Shaping a nanobody against a bacterial toxin

Our target is a bacterial toxin, or possibly one domain of it, and our binder is a nanobody of 125 residues.

The target sequence: MKPFHWNPTKNQQLITQRGLSFDEIVQAIAQGQLLDVIEHPNTEQYSHQKIFIVKIKDYVYLVPFVENESEIFLKTIIPSRKMKKKYLGG

The starting nanobody: QVQLVESGGGSVQAGGSLRLSCAASGKLSSIYLLGWFRQAPGKEREGVAALDTLGGNTYYADSVKGRFTVSLDNAKNTVYLQMNSLKPEDTALYYCAAGPYSPIKRFSSERYAYWGQGTQVTVSA

Computed backbone of the complex, before any changes:
Amino acid sequence: MKPFHWNPTKNQQLITQRGLSFDEIVQAIAQGQLLDVIEHPNTEQYSHQKIFIVKIKDYVYLVPFVENESEIFLKTIIPSRKMKKKYLGG
Amino acid sequence: QVQLVESGGGSVQAGGSLRLSCAASGKLSSIYLLGWFRQAPGKEREGVAALDTLGGNTYYADSVKGRFTVSLDNAKNTVYLQMNSLKPEDTALYYCAAGPYSPIKRFSSERYAYWGQGTQVTVSA
């Protein structure tokens, strides 16, 4: 498995603002809570970015990332009511 | 372009073990699902094991659970299928396959973009 990395300052902001960290995303993926991997919908501005669709508890999060041969770099964590409805039904 | 090369097939008596290897090369950065399939003569190809490369989760067909183990060596880009307690009904041509992430139908062959040539496993009674 490729290692996951992220900006430590961004991780702290996510912890402070939402009580959620990239560490928790990685744990959820390892526990089989990865629902999908999709291309970034804004391909012109964010080409080569993909998005993990991750379930944590009863909610769904979008985690944009970039990937090279050596690593996966997580960009941010976005809660999504739309994706919760799409993947969990409601 | 991804190339997959299986090895490790052969003949063994029932109750024996074999380990299949699948060496992967080429452009691997968007390969998130690795699978093992098999096809016996006159039968449809069926999935037996799968591994996601993101979380390391493994999945098995009911007919092989507890007997087969799929694993990945990232340093060698090699997928293994450890087959224990082999039965005559495990006799088949075994294929390694690779593809994008698919949370549904991990054992559907159409979800996999790349395939190896196959390696024969023969289990005699």

The site on the target includes a helical stretch around Ile29 and Ala30, a hydrophobic patch around Leu34, Val37 and Phe52, the charged Lys50 and Glu67, and the amino terminus. Numbering is sequential along each chain, without any antibody scheme. All structures and binding effects here are computed, and only experiments could confirm them.

Each trial makes one change to the incumbent, the best design so far. We begin with p.Asn57Gly in CDR2, which is predicted to bind much more weakly. The binder's Asn57 hydrogen-bonds to the backbone of target Ile29. Glycine has no side chain to do that, and the variant finds no reliable placement.

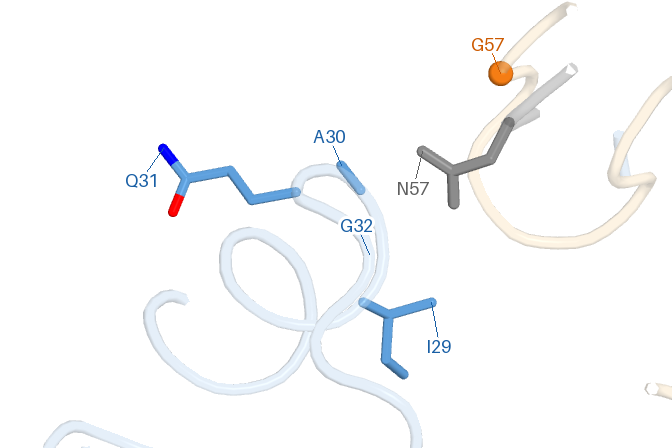
The p.Asn57Gly change beside target Ile29, Ala30, Gln31 and Gly32, with the old side chain gray, the new one orange and target residues blue. In every panel, a dashed line is a polar contact in that particular model; only those that persist from model to model count as bonds in the text.

Next door, p.Gly56Ile is predicted to bind more weakly. The glycine only grazes target Met1, and with isoleucine the binding arrangement becomes uncertain. Perhaps the loop needs a backbone shape that a branched residue resists.

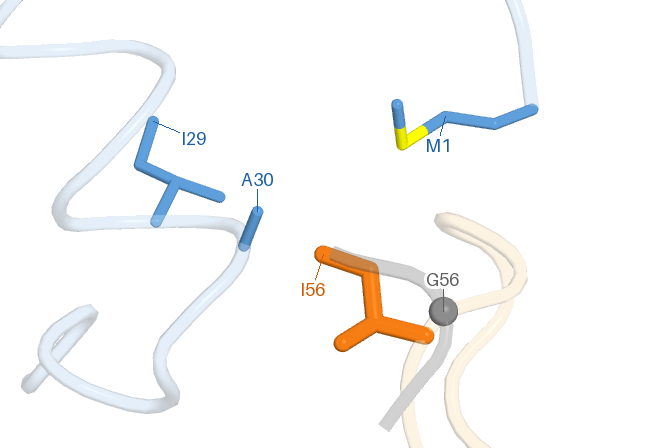
The p.Gly56Ile change with target Met1, Ile29 and Ala30.

In CDR1, p.Ser29Gln leaves predicted binding about the same. Serine just brushes target Lys2 and Glu67, whereas glutamine rests against Glu67 and hydrogen-bonds to its backbone. Meanwhile, binder Tyr32 loses a hydrogen bond to target Lys50, so gain and loss may cancel.

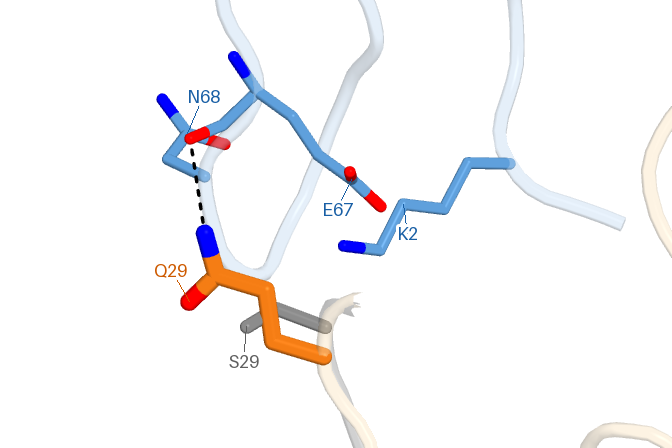
The p.Ser29Gln change with target Lys2, Glu67 and Asn68.

With p.Asn57Lys, the nanobody is predicted to bind much more weakly. The bond to target Ile29 gives way to an unsettled complex. Lysine can donate hydrogen bonds, but its long, charged side chain is probably a poor substitute for a short amide.

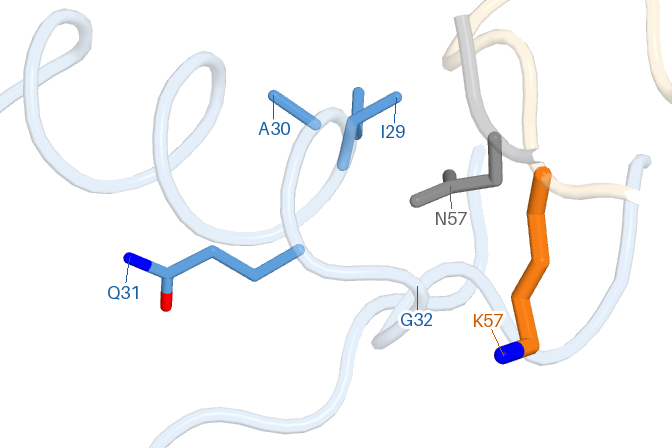
The p.Asn57Lys change with target Ile29, Ala30, Gln31 and Gly32.

The CDR1 change p.Tyr32Met is also predicted to bind far more weakly. The tyrosine hydrogen-bonds to target Lys50 and Glu67. Methionine offers neither a hydroxyl nor a rigid ring to position one, and no dependable complex emerges.

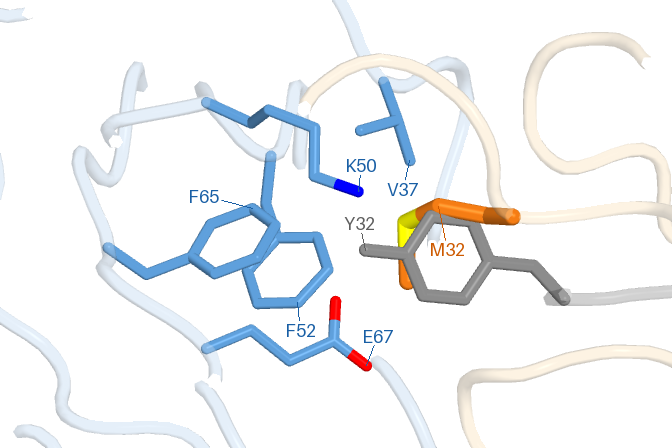
The p.Tyr32Met change with target Val37, Lys50, Phe52, Phe65 and Glu67.

Now p.Ser29Thr, which is predicted to bind more tightly and becomes the incumbent. Threonine lies against target Glu67, which serine hardly reached. Binder Tyr32 again gives up its bond to target Lys50, but the extra methyl group may supply a snug fit that outweighs the loss.

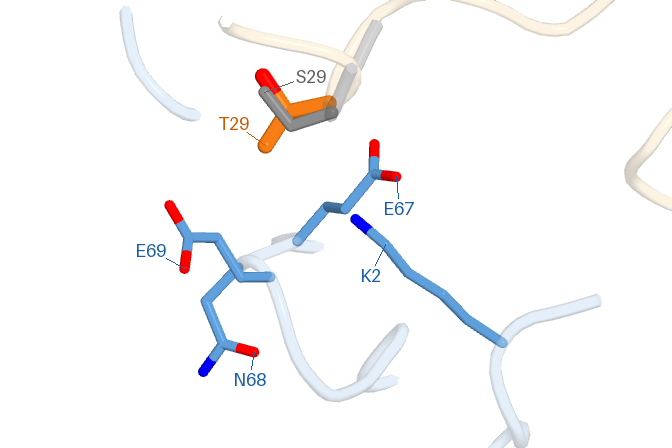
The p.Ser29Thr change with target Lys2, Glu67, Asn68 and Glu69.

In CDR3, p.Tyr101Phe is predicted to bind more tightly, so it joins Thr29 in the incumbent. Both rings sit against target Leu34, Asp36 and Val37, but removing the hydroxyl removes a hydrogen bond to the Leu34 backbone. A buried hydroxyl must shed its water, and this bond may not have repaid that cost.

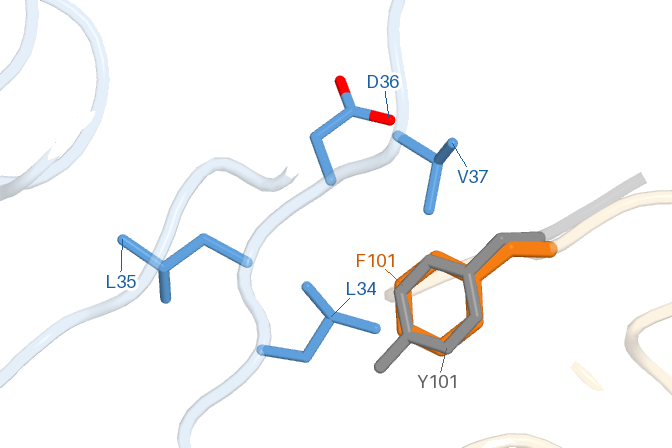
The p.Tyr101Phe change with target Leu34, Leu35, Asp36 and Val37.

Back in CDR2, p.Gly55Val is predicted to bind much more weakly. Glycine skims target Met1, Ile29 and Ala30, while valine presses against Phe4, Ile29 and Ala30. Binder Tyr32 regains its bond to target Lys50, and binder Asn57 adds one to the Ala30 backbone. Yet binder Thr29 loses its packing with target Glu67, and binder Leu54 with target Leu34. The added bulk seems to shift the nanobody, so new contacts come at the expense of established ones.

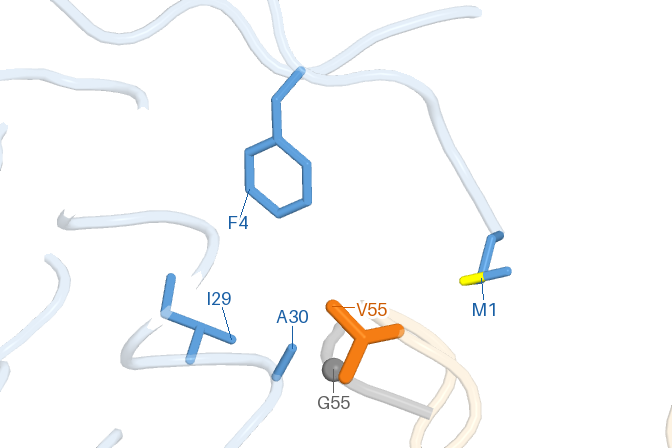
The p.Gly55Val change with target Met1, Phe4, Ile29 and Ala30.

For p.Ser30Lys in CDR1, the prediction is much weaker binding. The serine hydrogen-bonds to target Lys50, and the variant cannot be placed with confidence. Swapping a small hydrogen-bond partner for a positive charge beside that lysine plausibly brings both crowding and repulsion.

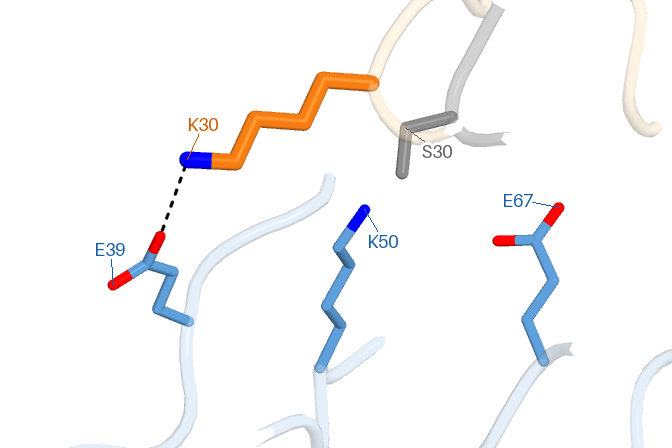
The p.Ser30Lys change with target Glu39, Lys50 and Glu67.

The variant p.Tyr32Lys is predicted to bind far more weakly. In the incumbent, the tyrosine lies against target Val37 and Glu67 and hydrogen-bonds to the latter. Lysine could in principle pair with that glutamate, but no trustworthy complex forms. As with methionine, a flexible chain apparently cannot replace the ring and its hydroxyl.

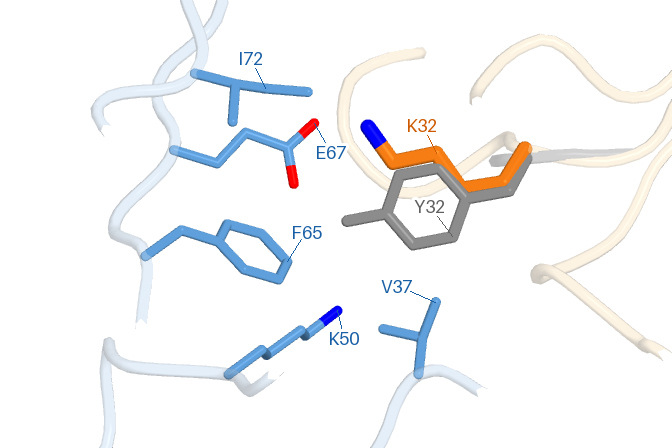
The p.Tyr32Lys variant laid onto the earlier design's pose, with target Val37, Lys50, Phe65, Glu67 and Ile72.

We return to p.Asn57Gly, now alongside Thr29 and Phe101, and it is again predicted to bind much more weakly. Where asparagine holds the backbone of target Ile29, glycine keeps no consistent contact. The gains elsewhere do not appear to make this anchor dispensable.

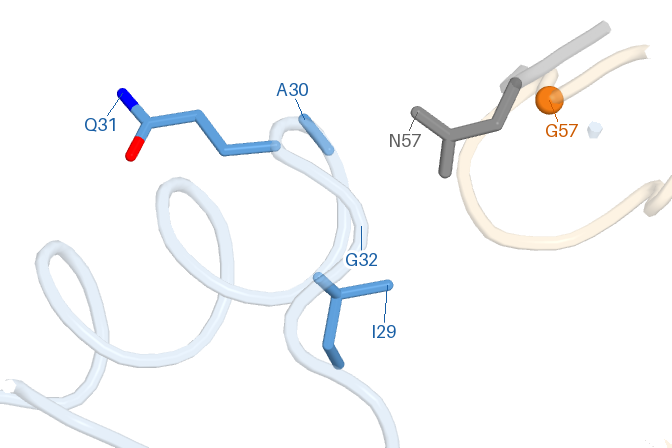
The p.Asn57Gly change with target Ile29, Ala30, Gln31 and Gly32.

Also in CDR2, p.Thr53Glu is predicted to bind much more weakly. Threonine scarcely meets target Met1, and glutamate only brushes Met1 and Lys2. The backbone of binder Ser30 gains a hydrogen bond to target Glu67, but binder Asn57 loses its bond to target Ile29. That indirect loss may be the damaging one.

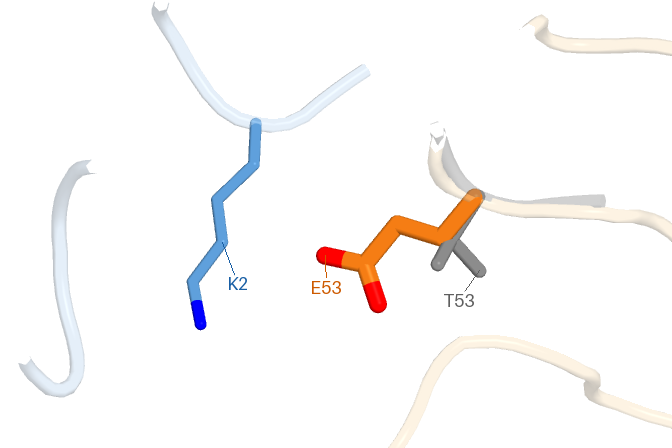
The p.Thr53Glu change with target Lys2.

At the same position, p.Thr53Ile is predicted to bind more weakly. Both residues make only glancing contact with target Met1, so the contacts do not explain the decline.

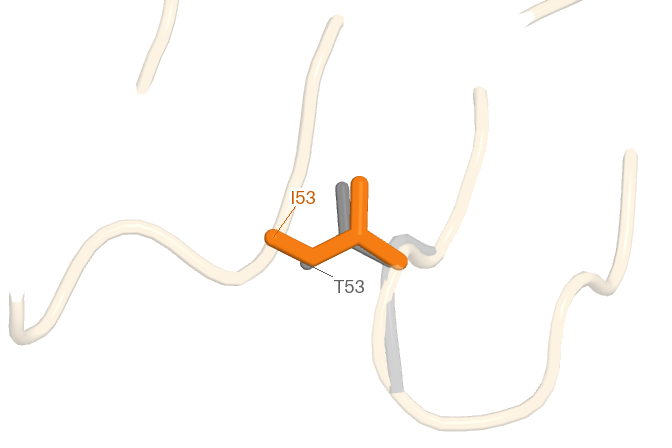
The p.Thr53Ile change, with no target residue close enough to be drawn.

The CDR3 change p.Pro103Leu is predicted to bind more tightly and is carried forward in the incumbent. Proline nestles against target Leu35, while leucine only lightly touches Leu34 and Leu35. Contacts alone do not account for the gain, though releasing proline's backbone constraint might let the loop settle better.

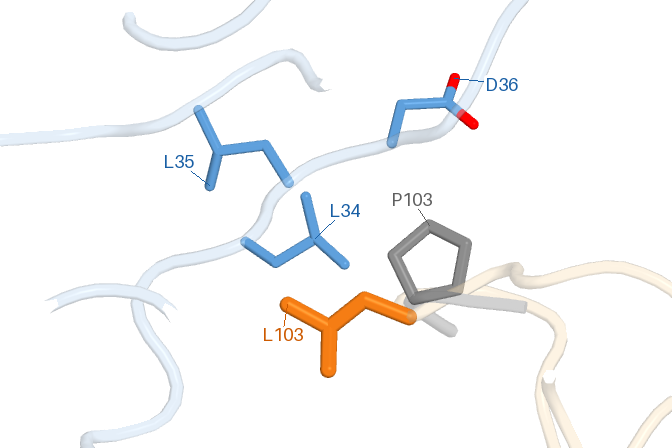
The p.Pro103Leu change with target Leu34, Leu35 and Asp36.

With p.Thr53Tyr, predicted binding is essentially unchanged, and threonine stays. Like threonine, the ring merely grazes target Met1. Since so large a residue is tolerated, size alone is unlikely to explain the glutamate and isoleucine results.

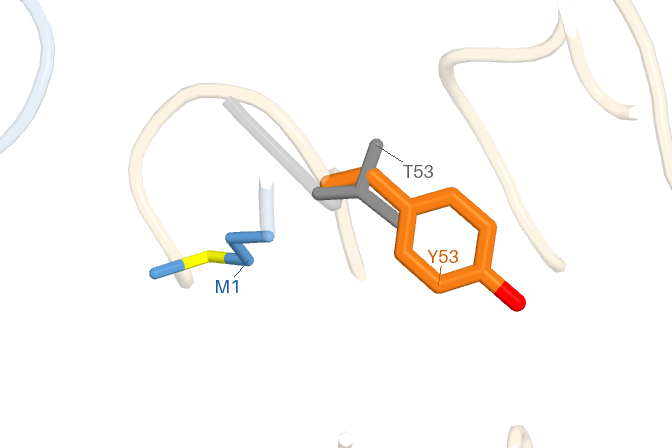
The p.Thr53Tyr change with target Met1.

The change p.Leu103Ser is predicted to bind more weakly. Serine replaces leucine's faint contacts with a hydrogen bond to the backbone of target Leu35. Serine also lacks proline's constraint, so backbone freedom is probably not the whole story. Leucine's hydrophobic character may matter beside these target leucines.

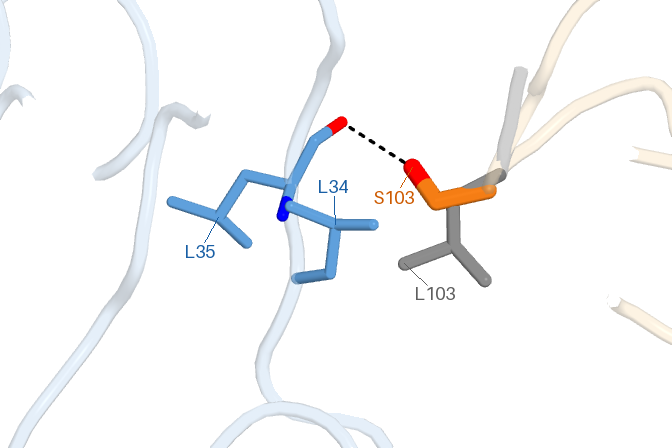
The p.Leu103Ser change with target Leu34 and Leu35.

In CDR1, p.Thr29Asn is predicted to bind about as tightly as the incumbent, which is retained. Asparagine exchanges threonine's packing against target Glu67 for a hydrogen bond to target Lys2, apparently an even trade.

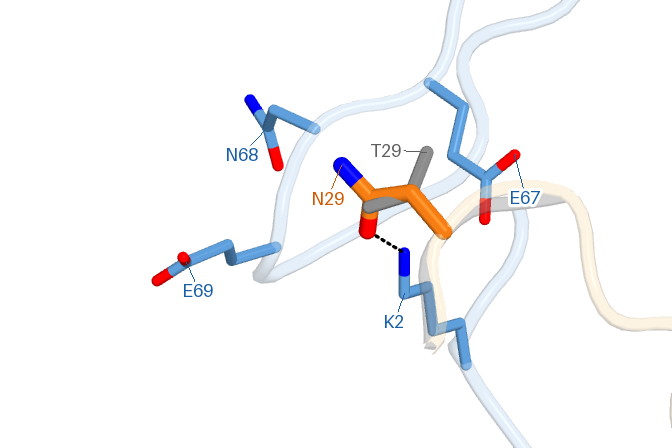
The p.Thr29Asn change with target Lys2, Glu67, Asn68 and Glu69.

The best design overall carries p.Ser29Thr, p.Tyr101Phe and p.Pro103Leu. It is predicted to bind much more tightly than the starting nanobody, with moderate confidence in the modelled interface.

Its sequence: QVQLVESGGGSVQAGGSLRLSCAASGKLTSIYLLGWFRQAPGKEREGVAALDTLGGNTYYADSVKGRFTVSLDNAKNTVYLQMNSLKPEDTALYYCAAGPFSLIKRFSSERYAYWGQGTQVTVSA

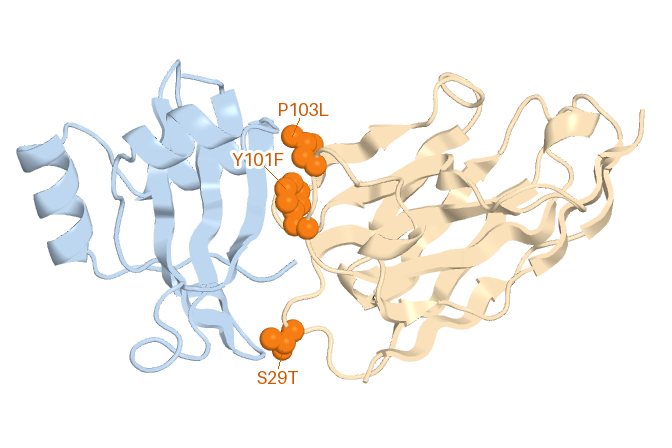
The final complex, with the target pale blue, the binder pale orange and the side chains that differ from the start as orange spheres.

So what does this target want from a binder? The predictions favor keeping three polar anchors: Ser30 for target Lys50, Tyr32 for target Glu67 and Val37, and Asn57 for the backbone of target Ile29. Along the target's hydrophobic patch they favor nonpolar side chains, with phenylalanine at binder position 101 and leucine at 103. At binder position 29, a compact threonine or asparagine serves about equally well. Binder Leu54 also rests against target Leu34 and Phe52, and framework Asn74 holds target Met1, though neither was varied.

The predictions argue against lysine at any of the three anchors, against removing the Tyr32 ring or the Asn57 amide, and against branched bulk in place of binder Gly55 or Gly56. At binder position 53 they tolerate threonine or tyrosine but disfavor isoleucine and especially glutamate. Nor do they reward hydrogen bonds for their own sake: at positions 101 and 103, the preferred side chain is the one that goes without.